An aspartate on a helix, with a leucine beside it and two glutamates further along, marked the site we are going to look at. The target was a bacterial FHA domain-containing protein, and the binder was a nanobody of 115 residues.

The target sequence: MEIIAYVRSVNGVEIEVAAERWAHVVEAHDYMSGNLDMVLETVAEPDFVARGRRGELLAVRLFEKTNISRKHCVVVYREEEKRGFVITAFMTSRADKIRRRGIVWERKN

The starting nanobody: QVQLQESGGGLVQAGGSLRLSCAVSGITFSEASMYWYRQAPGKQRELVAIITNRGLTFYADSAKGRFTISRDNTKNTVYLQMDNLKPEDTAVYYCNAQAGGSSYWGQGTQVTVSS

Co-folded model of the target and the binder:
């Protein structure tokens, strides 16, 4: 398995981006092509992190300008003790729905 | 017309250092995220480093601790400082800009590390 990038999460866990997972992200959400930096930035410096249904985490960050419009980036990832990995990523206009899943971390202003 | 021009490649002995530069014109450089990739003969192009428009940096495992990406927005230039070079670092190094949903590539600069 080839790892194309690493990023440290808000919990200090090293999160891997596998080449296969990145290909999946772009296949499922073609507008994510060329936005690997957005994914890495979202994991490193989210606005908030929400809990997923099966123990995954959702890092969410607002981007005032994207290749589409003003959007939040959402990165779905899993932490396993000392390592983690990105599952998928996408953009949304409905970050409010993700926020209601239960916040486990939030940026202080 | 967008132009990305890499420079600073060359032949260096193992353990040596090189600094690559990529001068960018034709886009708003301060809003672009900048990438370095490399491609060795017979291998696929691989990510080396990223610097975002906000200055956040990310590195591939092979580059961590040895390479440093930086940018100078007053000169519209991104840099890759490569230290403790190894023969395995031999490749053509490409600069890539991601701006406004578009991807722009330089022609590449050859880095050759001899043992």
């Amino acid at each position: 398995m080839e790892i194309i990038a690493y990023v440290r999460s808000v919990n200090g866990v090293e999160i891997e981006v596998a080449a296969e997972r990145w290909a999946h992200v772009v296949e499922a959400h073609d507008y994510m092509s060329g936005n690997l930096d957005m994914v890495l930035e979202t994991v490193a410096e989210p606005d908030f992190v929400a809990r997923g249904r099966r123990g995954e985490l959702l890092a969410v960050r607002l981007f005032e300008k994207t290749n589409i419009s003003r959007k939040h980036c959402v990165v779905v990832y899993r932490e396993e003790e000392k390592r983690g990995f990105v599952i998928t990523a996408f953009m949304t206009s409905r970050a409010d729905k993700i926020r209601r899943r239960g916040i486990v971390w939030e940026r202080k202003n | 017309q967008v132009q990305l021009q890499e420079s600073g490649g060359g032949l260096v002995q193992a353990g040596g250092s090189l600094r690559l530069s990529c001068a960018v014109s034709g886009i708003t450089f301060s809003e672009a995220s900048m990438y370095w990739y490399r491609q060795a003969p017979g291998k696929q192009r691989e990510l080396v480093a990223i610097i975002t428009n906000r200055g956040l940096t990310f590195y591939a495992d092979s580059a961590k601790g040895r390479f440093t990406i930086s940018r100078d927005n007053t000169k519209n230039t991104v840099y890759l400082q490569m230290d403790n070079l190894k023969p395995e670092d031999t490749a053509v190094y490409y600069c890539n800009a991601q701006a406004g949903g578009s991807s722009y590539w330089g022609q590449g600069t050859q880095v050759t590390v001899s043992s």

Numbering runs sequentially along each chain, with no antibody scheme. Every structure here, and every gain, loss or tie, was estimated by computation rather than measured.

That aspartate was the target's D37. In the starting model, the nanobody's S33 and Y35, both in CDR1, hydrogen-bonded to it. From CDR2, R54 formed salt bridges with the target's E41 and E45, L56 lay against those same glutamates, and F58 covered the target's V7, L40 and A44. The framework reached a target strand at Y6. Each candidate was made from the best design so far, which I will call the baseline, and compared with it.

We begin with S33A in CDR1, which was more likely to bind, by the model. Serine had both hydrogen-bonded to the target's D37 and rested against it, while alanine kept only the nonbonding contact. Why would giving up a hydrogen bond help? A hydroxyl has to shed water to enter an interface, and with the nanobody's Y35 already serving D37, this one may not have repaid that cost. A33 went into the baseline.

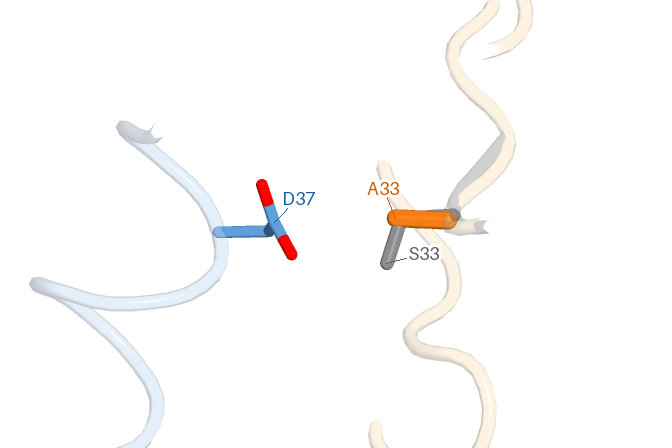
S33A beside the target's D37, with the old side chain in gray, the new one in orange and the target in blue. In every panel, a dashed line is a polar contact in that particular model; the discussion ignores those that don't recur across predictions.

With L56K, in CDR2, predicted affinity decreased sharply. Leucine had lain against the target's E41 and E45, and lysine traded both contacts for a salt bridge to E45. The nanobody's Y35 and T52 each picked up a contact, but its F58 lost the target's A44. Glutamates have greasy stems as well as charged tips, and covering the stems was probably worth more than another exposed ion pair. Leucine stayed.

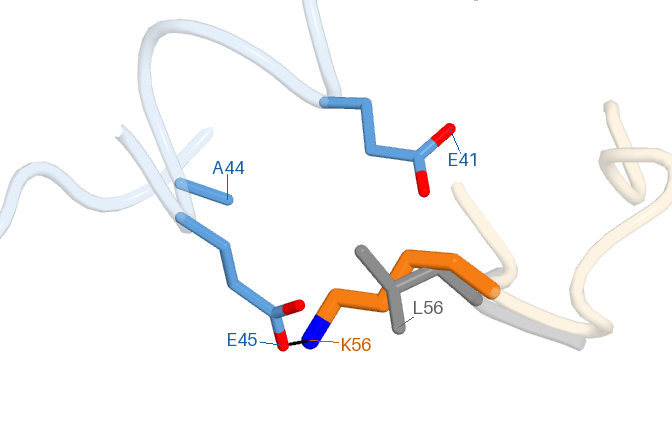
L56K with the target's E41, A44 and E45.

The candidate carrying Y59R, also in CDR2, was superior by the score. Tyrosine had only grazed the target's Y6. Arginine settled against that ring, made a backbone-to-backbone hydrogen bond with the same residue, and formed a salt bridge with the target's E14, which the nanobody's K64 gave up. Since that bridge merely changed hands, the closer fit to the strand may have been the real gain. R59 joined the baseline.

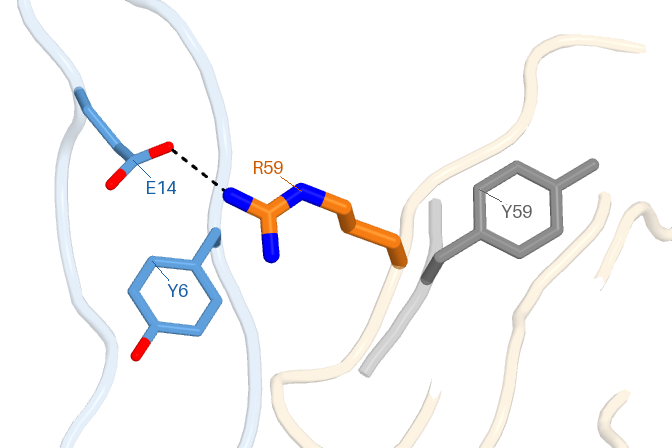
Y59R with the target's Y6 and E14.

Next came A33S+R54K+L56R+R59Y, which the model judged far less likely to bind. It could not place this nanobody reliably, so there were no new contacts to read. The candidate undid both earlier gains, altered the residue bridging the target's E41 and E45, and again put a charge at the nanobody's position 56. Any of these could have contributed, and none was kept.

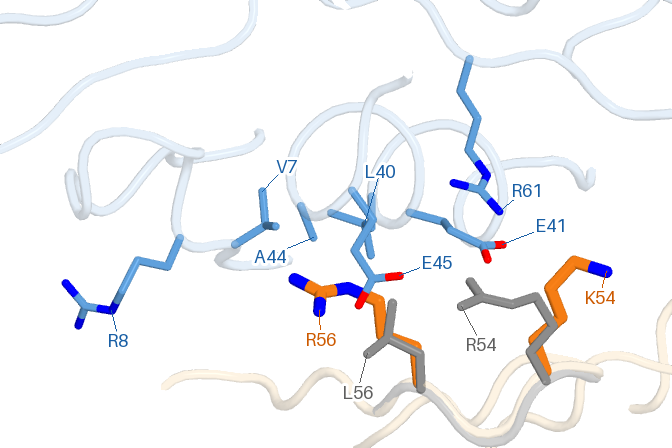
L56R and R54K, laid onto the earlier design's pose, near the target's E41, E45 and R61.

A33R+Y35F+T52I+F58Q was also far inferior by the score, and its position on the target was uncertain. Consider what the baseline had offered there: a small alanine and a hydrogen-bonding tyrosine at the target's D37, a threonine just brushing D37 and E41, and a phenylalanine spread over V7, L40, E41 and A44. Crowding the aspartate, removing the tyrosine's hydroxyl and making the phenylalanine polar were all plausible costs, but they could not be separated. The baseline stood.

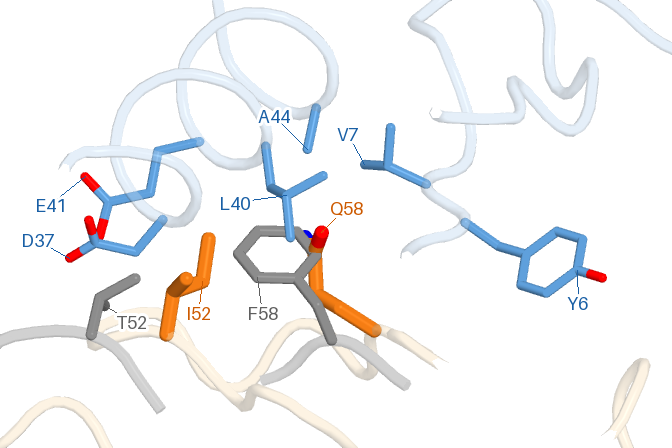
F58Q and T52I among the target's V7, D37, L40, E41 and A44.

The single CDR2 edit R54Y brought a large decrease in predicted affinity. Arginine had formed salt bridges with the target's E41 and E45, despite sitting near the like charge of the target's R61. Tyrosine still leaned on E41 but could make neither bridge. Apparently, pairing with two carboxylates outweighed any repulsion from R61, and arginine was retained.

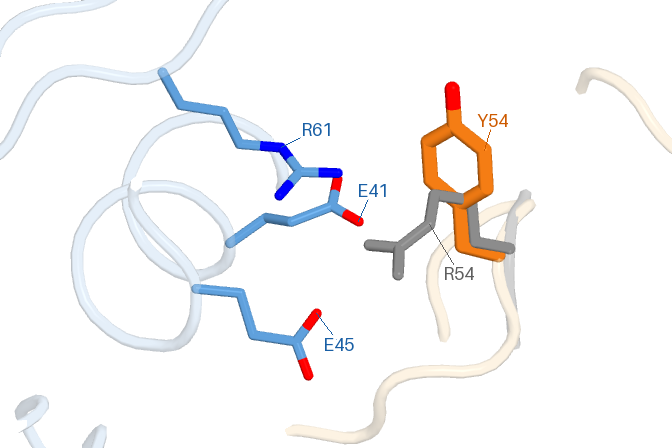
R54Y with the target's E41, E45 and R61.

For E31L+Y35W+L56A+G101N, binding became much less likely, by the model, and no trustworthy complex emerged. The nanobody's E31 and G101 had been only marginally in touch with the target's K65 and N67. The other two edits reached deeper, putting a bulkier ring with no hydroxyl at the target's D37 and shortening the side chain over E41 and E45. I would suspect those two, though this candidate isolated neither. It was set aside.

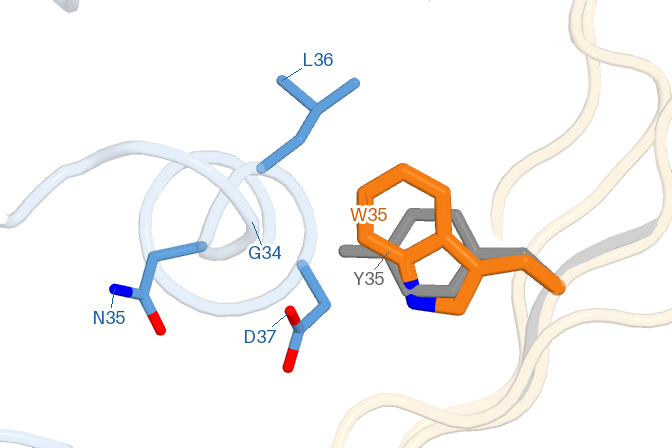
Y35W, laid onto the earlier design's pose, beside the target's G34, N35, L36 and D37.

T28I, in CDR1, left predicted affinity essentially unchanged. Neither threonine nor isoleucine made a lasting contact with the target, which fits a position that had little to do with the interface. The nanobody's R54 stopped resting against the target's E41, at no evident cost. The baseline kept its threonine.

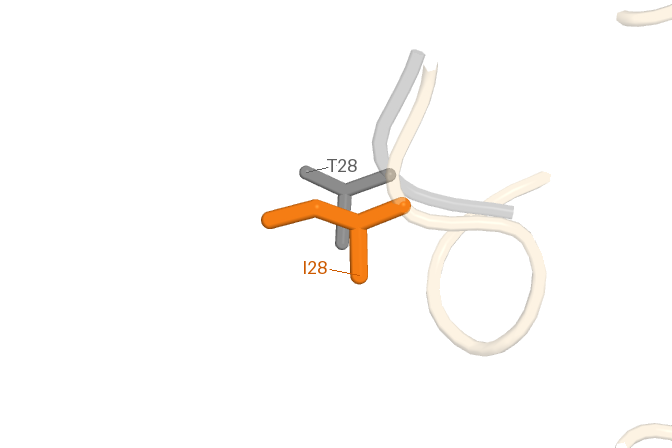
T28I, with no target residue close enough to be drawn.

Then came I50V+R54L+F58W+G101P, far inferior by the score and without a dependable binding geometry. It shortened the isoleucine that had touched the target's L36 and D37, removed the charge facing E41 and E45, enlarged the ring over V7 and L40, and stiffened CDR3. Losing the nanobody's R54 had already been costly alone, so it may have been enough here, and we learned little about the other three edits. None was carried forward.

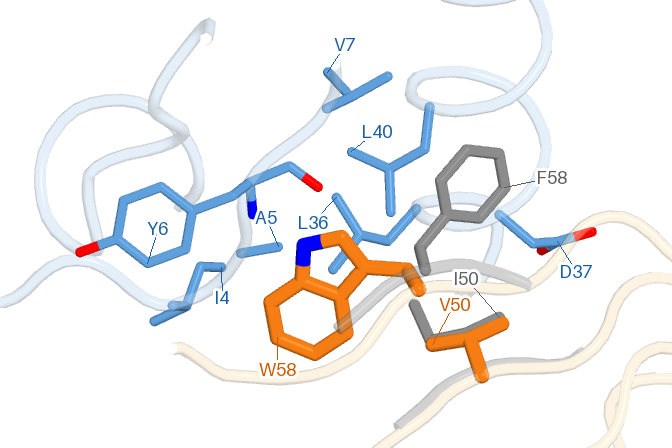
F58W and I50V, laid onto the earlier design's pose, near the target's V7, L36, D37 and L40.

Predicted affinity increased with T28I+T57A+A99I+G100L. The nanobody's positions 28, 57 and 99 had no steady hold on the target before or after. At position 100 in CDR3, however, leucine reached the target's K65 and T66, a loop that glycine had not engaged. Meanwhile, the nanobody's T52 took up contact with the target's E41 as R54 eased off it, keeping its salt bridges. The leucine is the natural explanation, since it could cover the lysine's stem and the threonine's methyl, but it was not tested alone. All four edits entered the baseline.

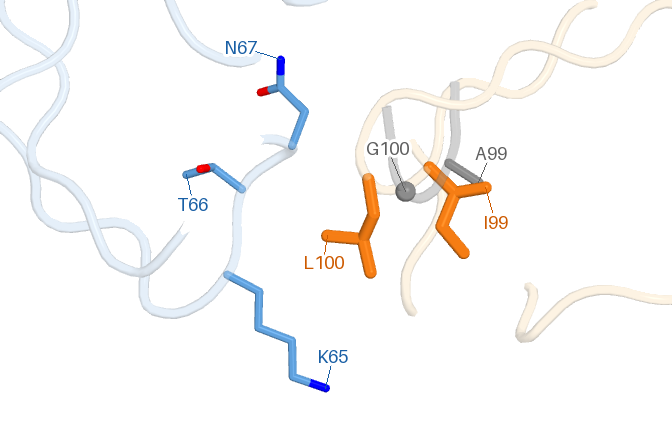
G100L and A99I near the target's K65, T66 and N67.

I28T+A33S+A57T+R59Y restored four starting residues and was much less likely to bind, by the model. Positions 28 and 57 of the nanobody remained clear of the target. Serine regained its hydrogen bond to the target's D37, while tyrosine lost the close fit to Y6 and handed the target's E14 back to the nanobody's K64. The nanobody's Y35, I50 and T52 each lost a contact with the helix too. This agreed with the earlier single edits at 33 and 59, and suggested that the new CDR3 could not make up for these reversions. The baseline was unchanged.

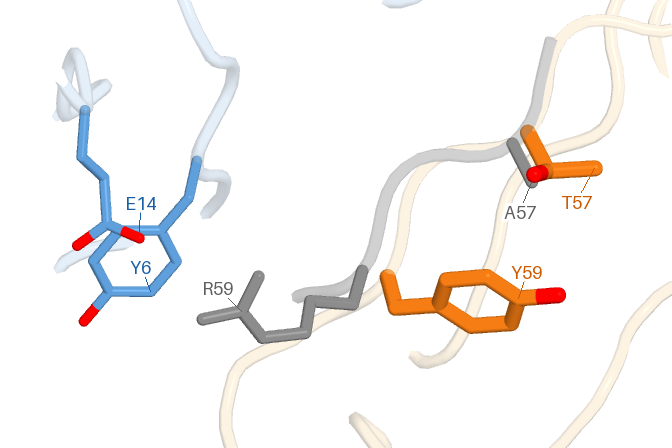
R59Y and A57T with the target's Y6 and E14.

F58L, in CDR2, caused a steep decrease in predicted affinity. Phenylalanine had spanned the target's V7, L40, E41 and A44, whereas leucine reached only L40. The effects spread: the nanobody's D61 let go of the target's Y6, and its Y35 lost a hydrogen bond to the backbone of the target's L36. Being hydrophobic was evidently not enough. The broad ring seems to have seated the nanobody across strand and helix together, and it stayed.

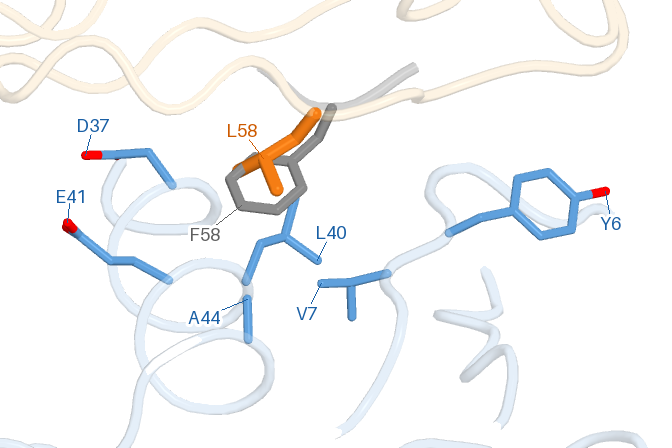
F58L among the target's Y6, V7, D37, L40, E41 and A44.

Y35F, in CDR1, was inferior by the score. The ring still rested on the target's D37, but the hydrogen bonds to that side chain and to the backbone of L36 and D37 were gone. Compare this with the nanobody's position 33, where removing a hydroxyl had helped. This hydroxyl had several partners, which probably made it worth burying. Tyrosine was kept.

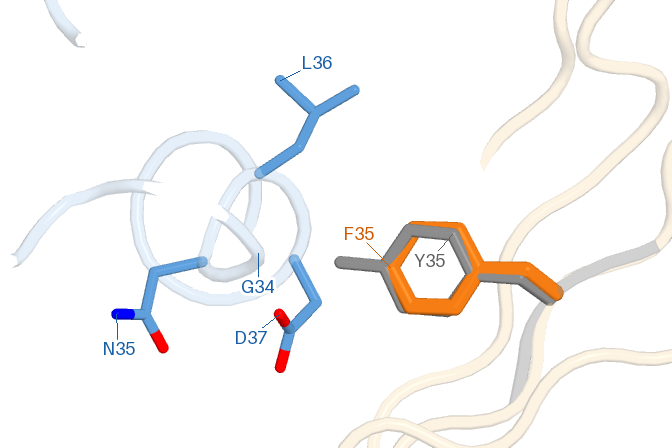
Y35F beside the target's G34, N35, L36 and D37.

The model rated A33S+R54S+R59Y+L100G far less likely to bind. Serine at 33 again hydrogen-bonded to the target's D37, and serine at 54 offered one hydrogen bond to E41 in place of two salt bridges. Tyrosine at 59 only skimmed the target's A5 and Y6, and glycine at 100 left K65 and T66 uncovered. The nanobody's K64 recovered the target's E14, but its Y35, I50 and Q98 each lost a contact. With so much weakened at once, no single edit could be blamed, and the baseline held.

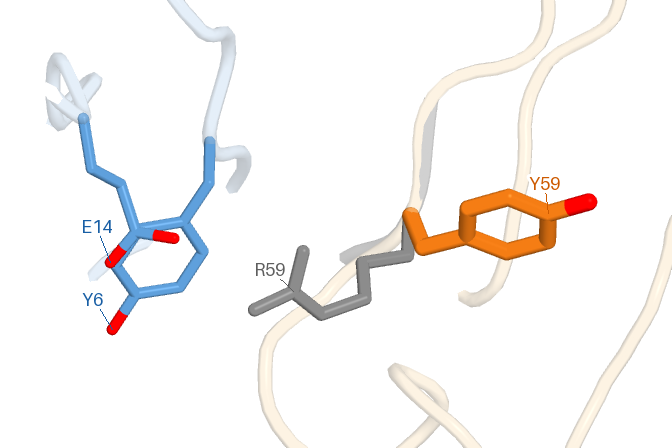
R59Y with the target's Y6 and E14.

With A33P, in CDR1, predicted affinity decreased. Proline touched the target's D37 as alanine had, but the nanobody's Y35 lost its hydrogen bond to the backbone of the target's L36. Proline constrains the main chain and lacks an amide hydrogen, so it may have nudged that nearby tyrosine out of place. Alanine remained.

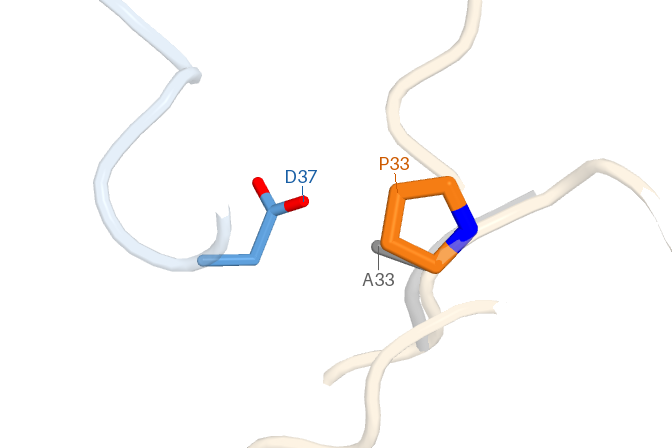
A33P beside the target's D37.

L56I, in CDR2, was inferior by the score. Both isomers lay against the target's E41 and E45, so the contacts did not explain the difference. Isoleucine branches closer to the backbone and may simply have fitted less comfortably. Leucine stayed.

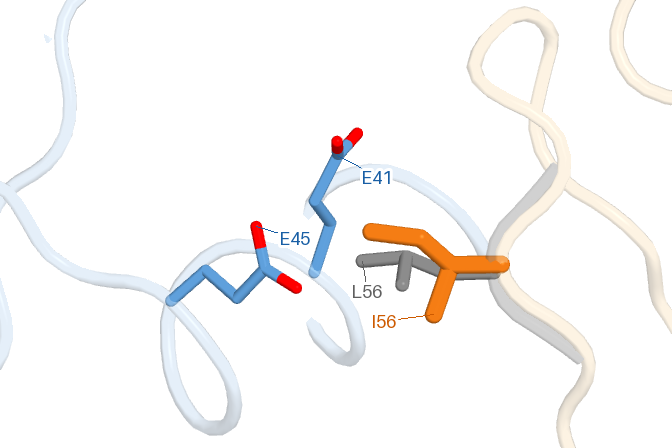
L56I with the target's E41 and E45.

The best design overall was therefore the baseline carrying T28I+S33A+T57A+Y59R+A99I+G100L. It was far more likely to bind than the starting nanobody, by the model, and its interface was predicted with confidence.

Its sequence: QVQLQESGGGLVQAGGSLRLSCAVSGIIFSEAAMYWYRQAPGKQRELVAIITNRGLAFRADSAKGRFTISRDNTKNTVYLQMDNLKPEDTAVYYCNAQILGSSYWGQGTQVTVSS

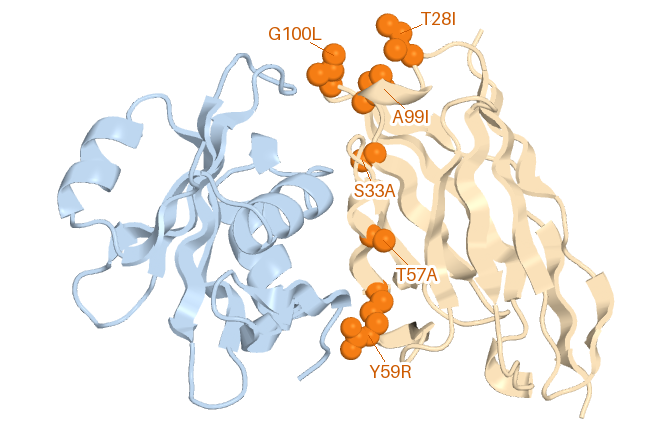
The whole final complex, with the target in pale blue, the nanobody in pale orange and the side chains that differ from the start as orange spheres.

So what did this target want from a binder? Around the target's D37, the predictions favored tyrosine at the nanobody's position 35, hydroxyl intact, with a small, plain alanine at 33. Facing the target's E41 and E45, they favored a division of labor, with arginine at 54 for the charges and leucine at 56 for the stems. They favored phenylalanine at 58 across the target's V7, L40 and A44, and arginine at 59 against Y6 and E14. Leucine at 100, on the target's K65 and T66 loop, belonged to the best design too, though its own contribution was less certain.

The predictions argued against serine or proline at the nanobody's position 33, losing the hydroxyl at 35, giving up the charge at 54, lysine or isoleucine at 56, and a smaller side chain at 58. Although the site was acidic, they favored positive charge only at particular positions, with closely fitted nonpolar contacts in between.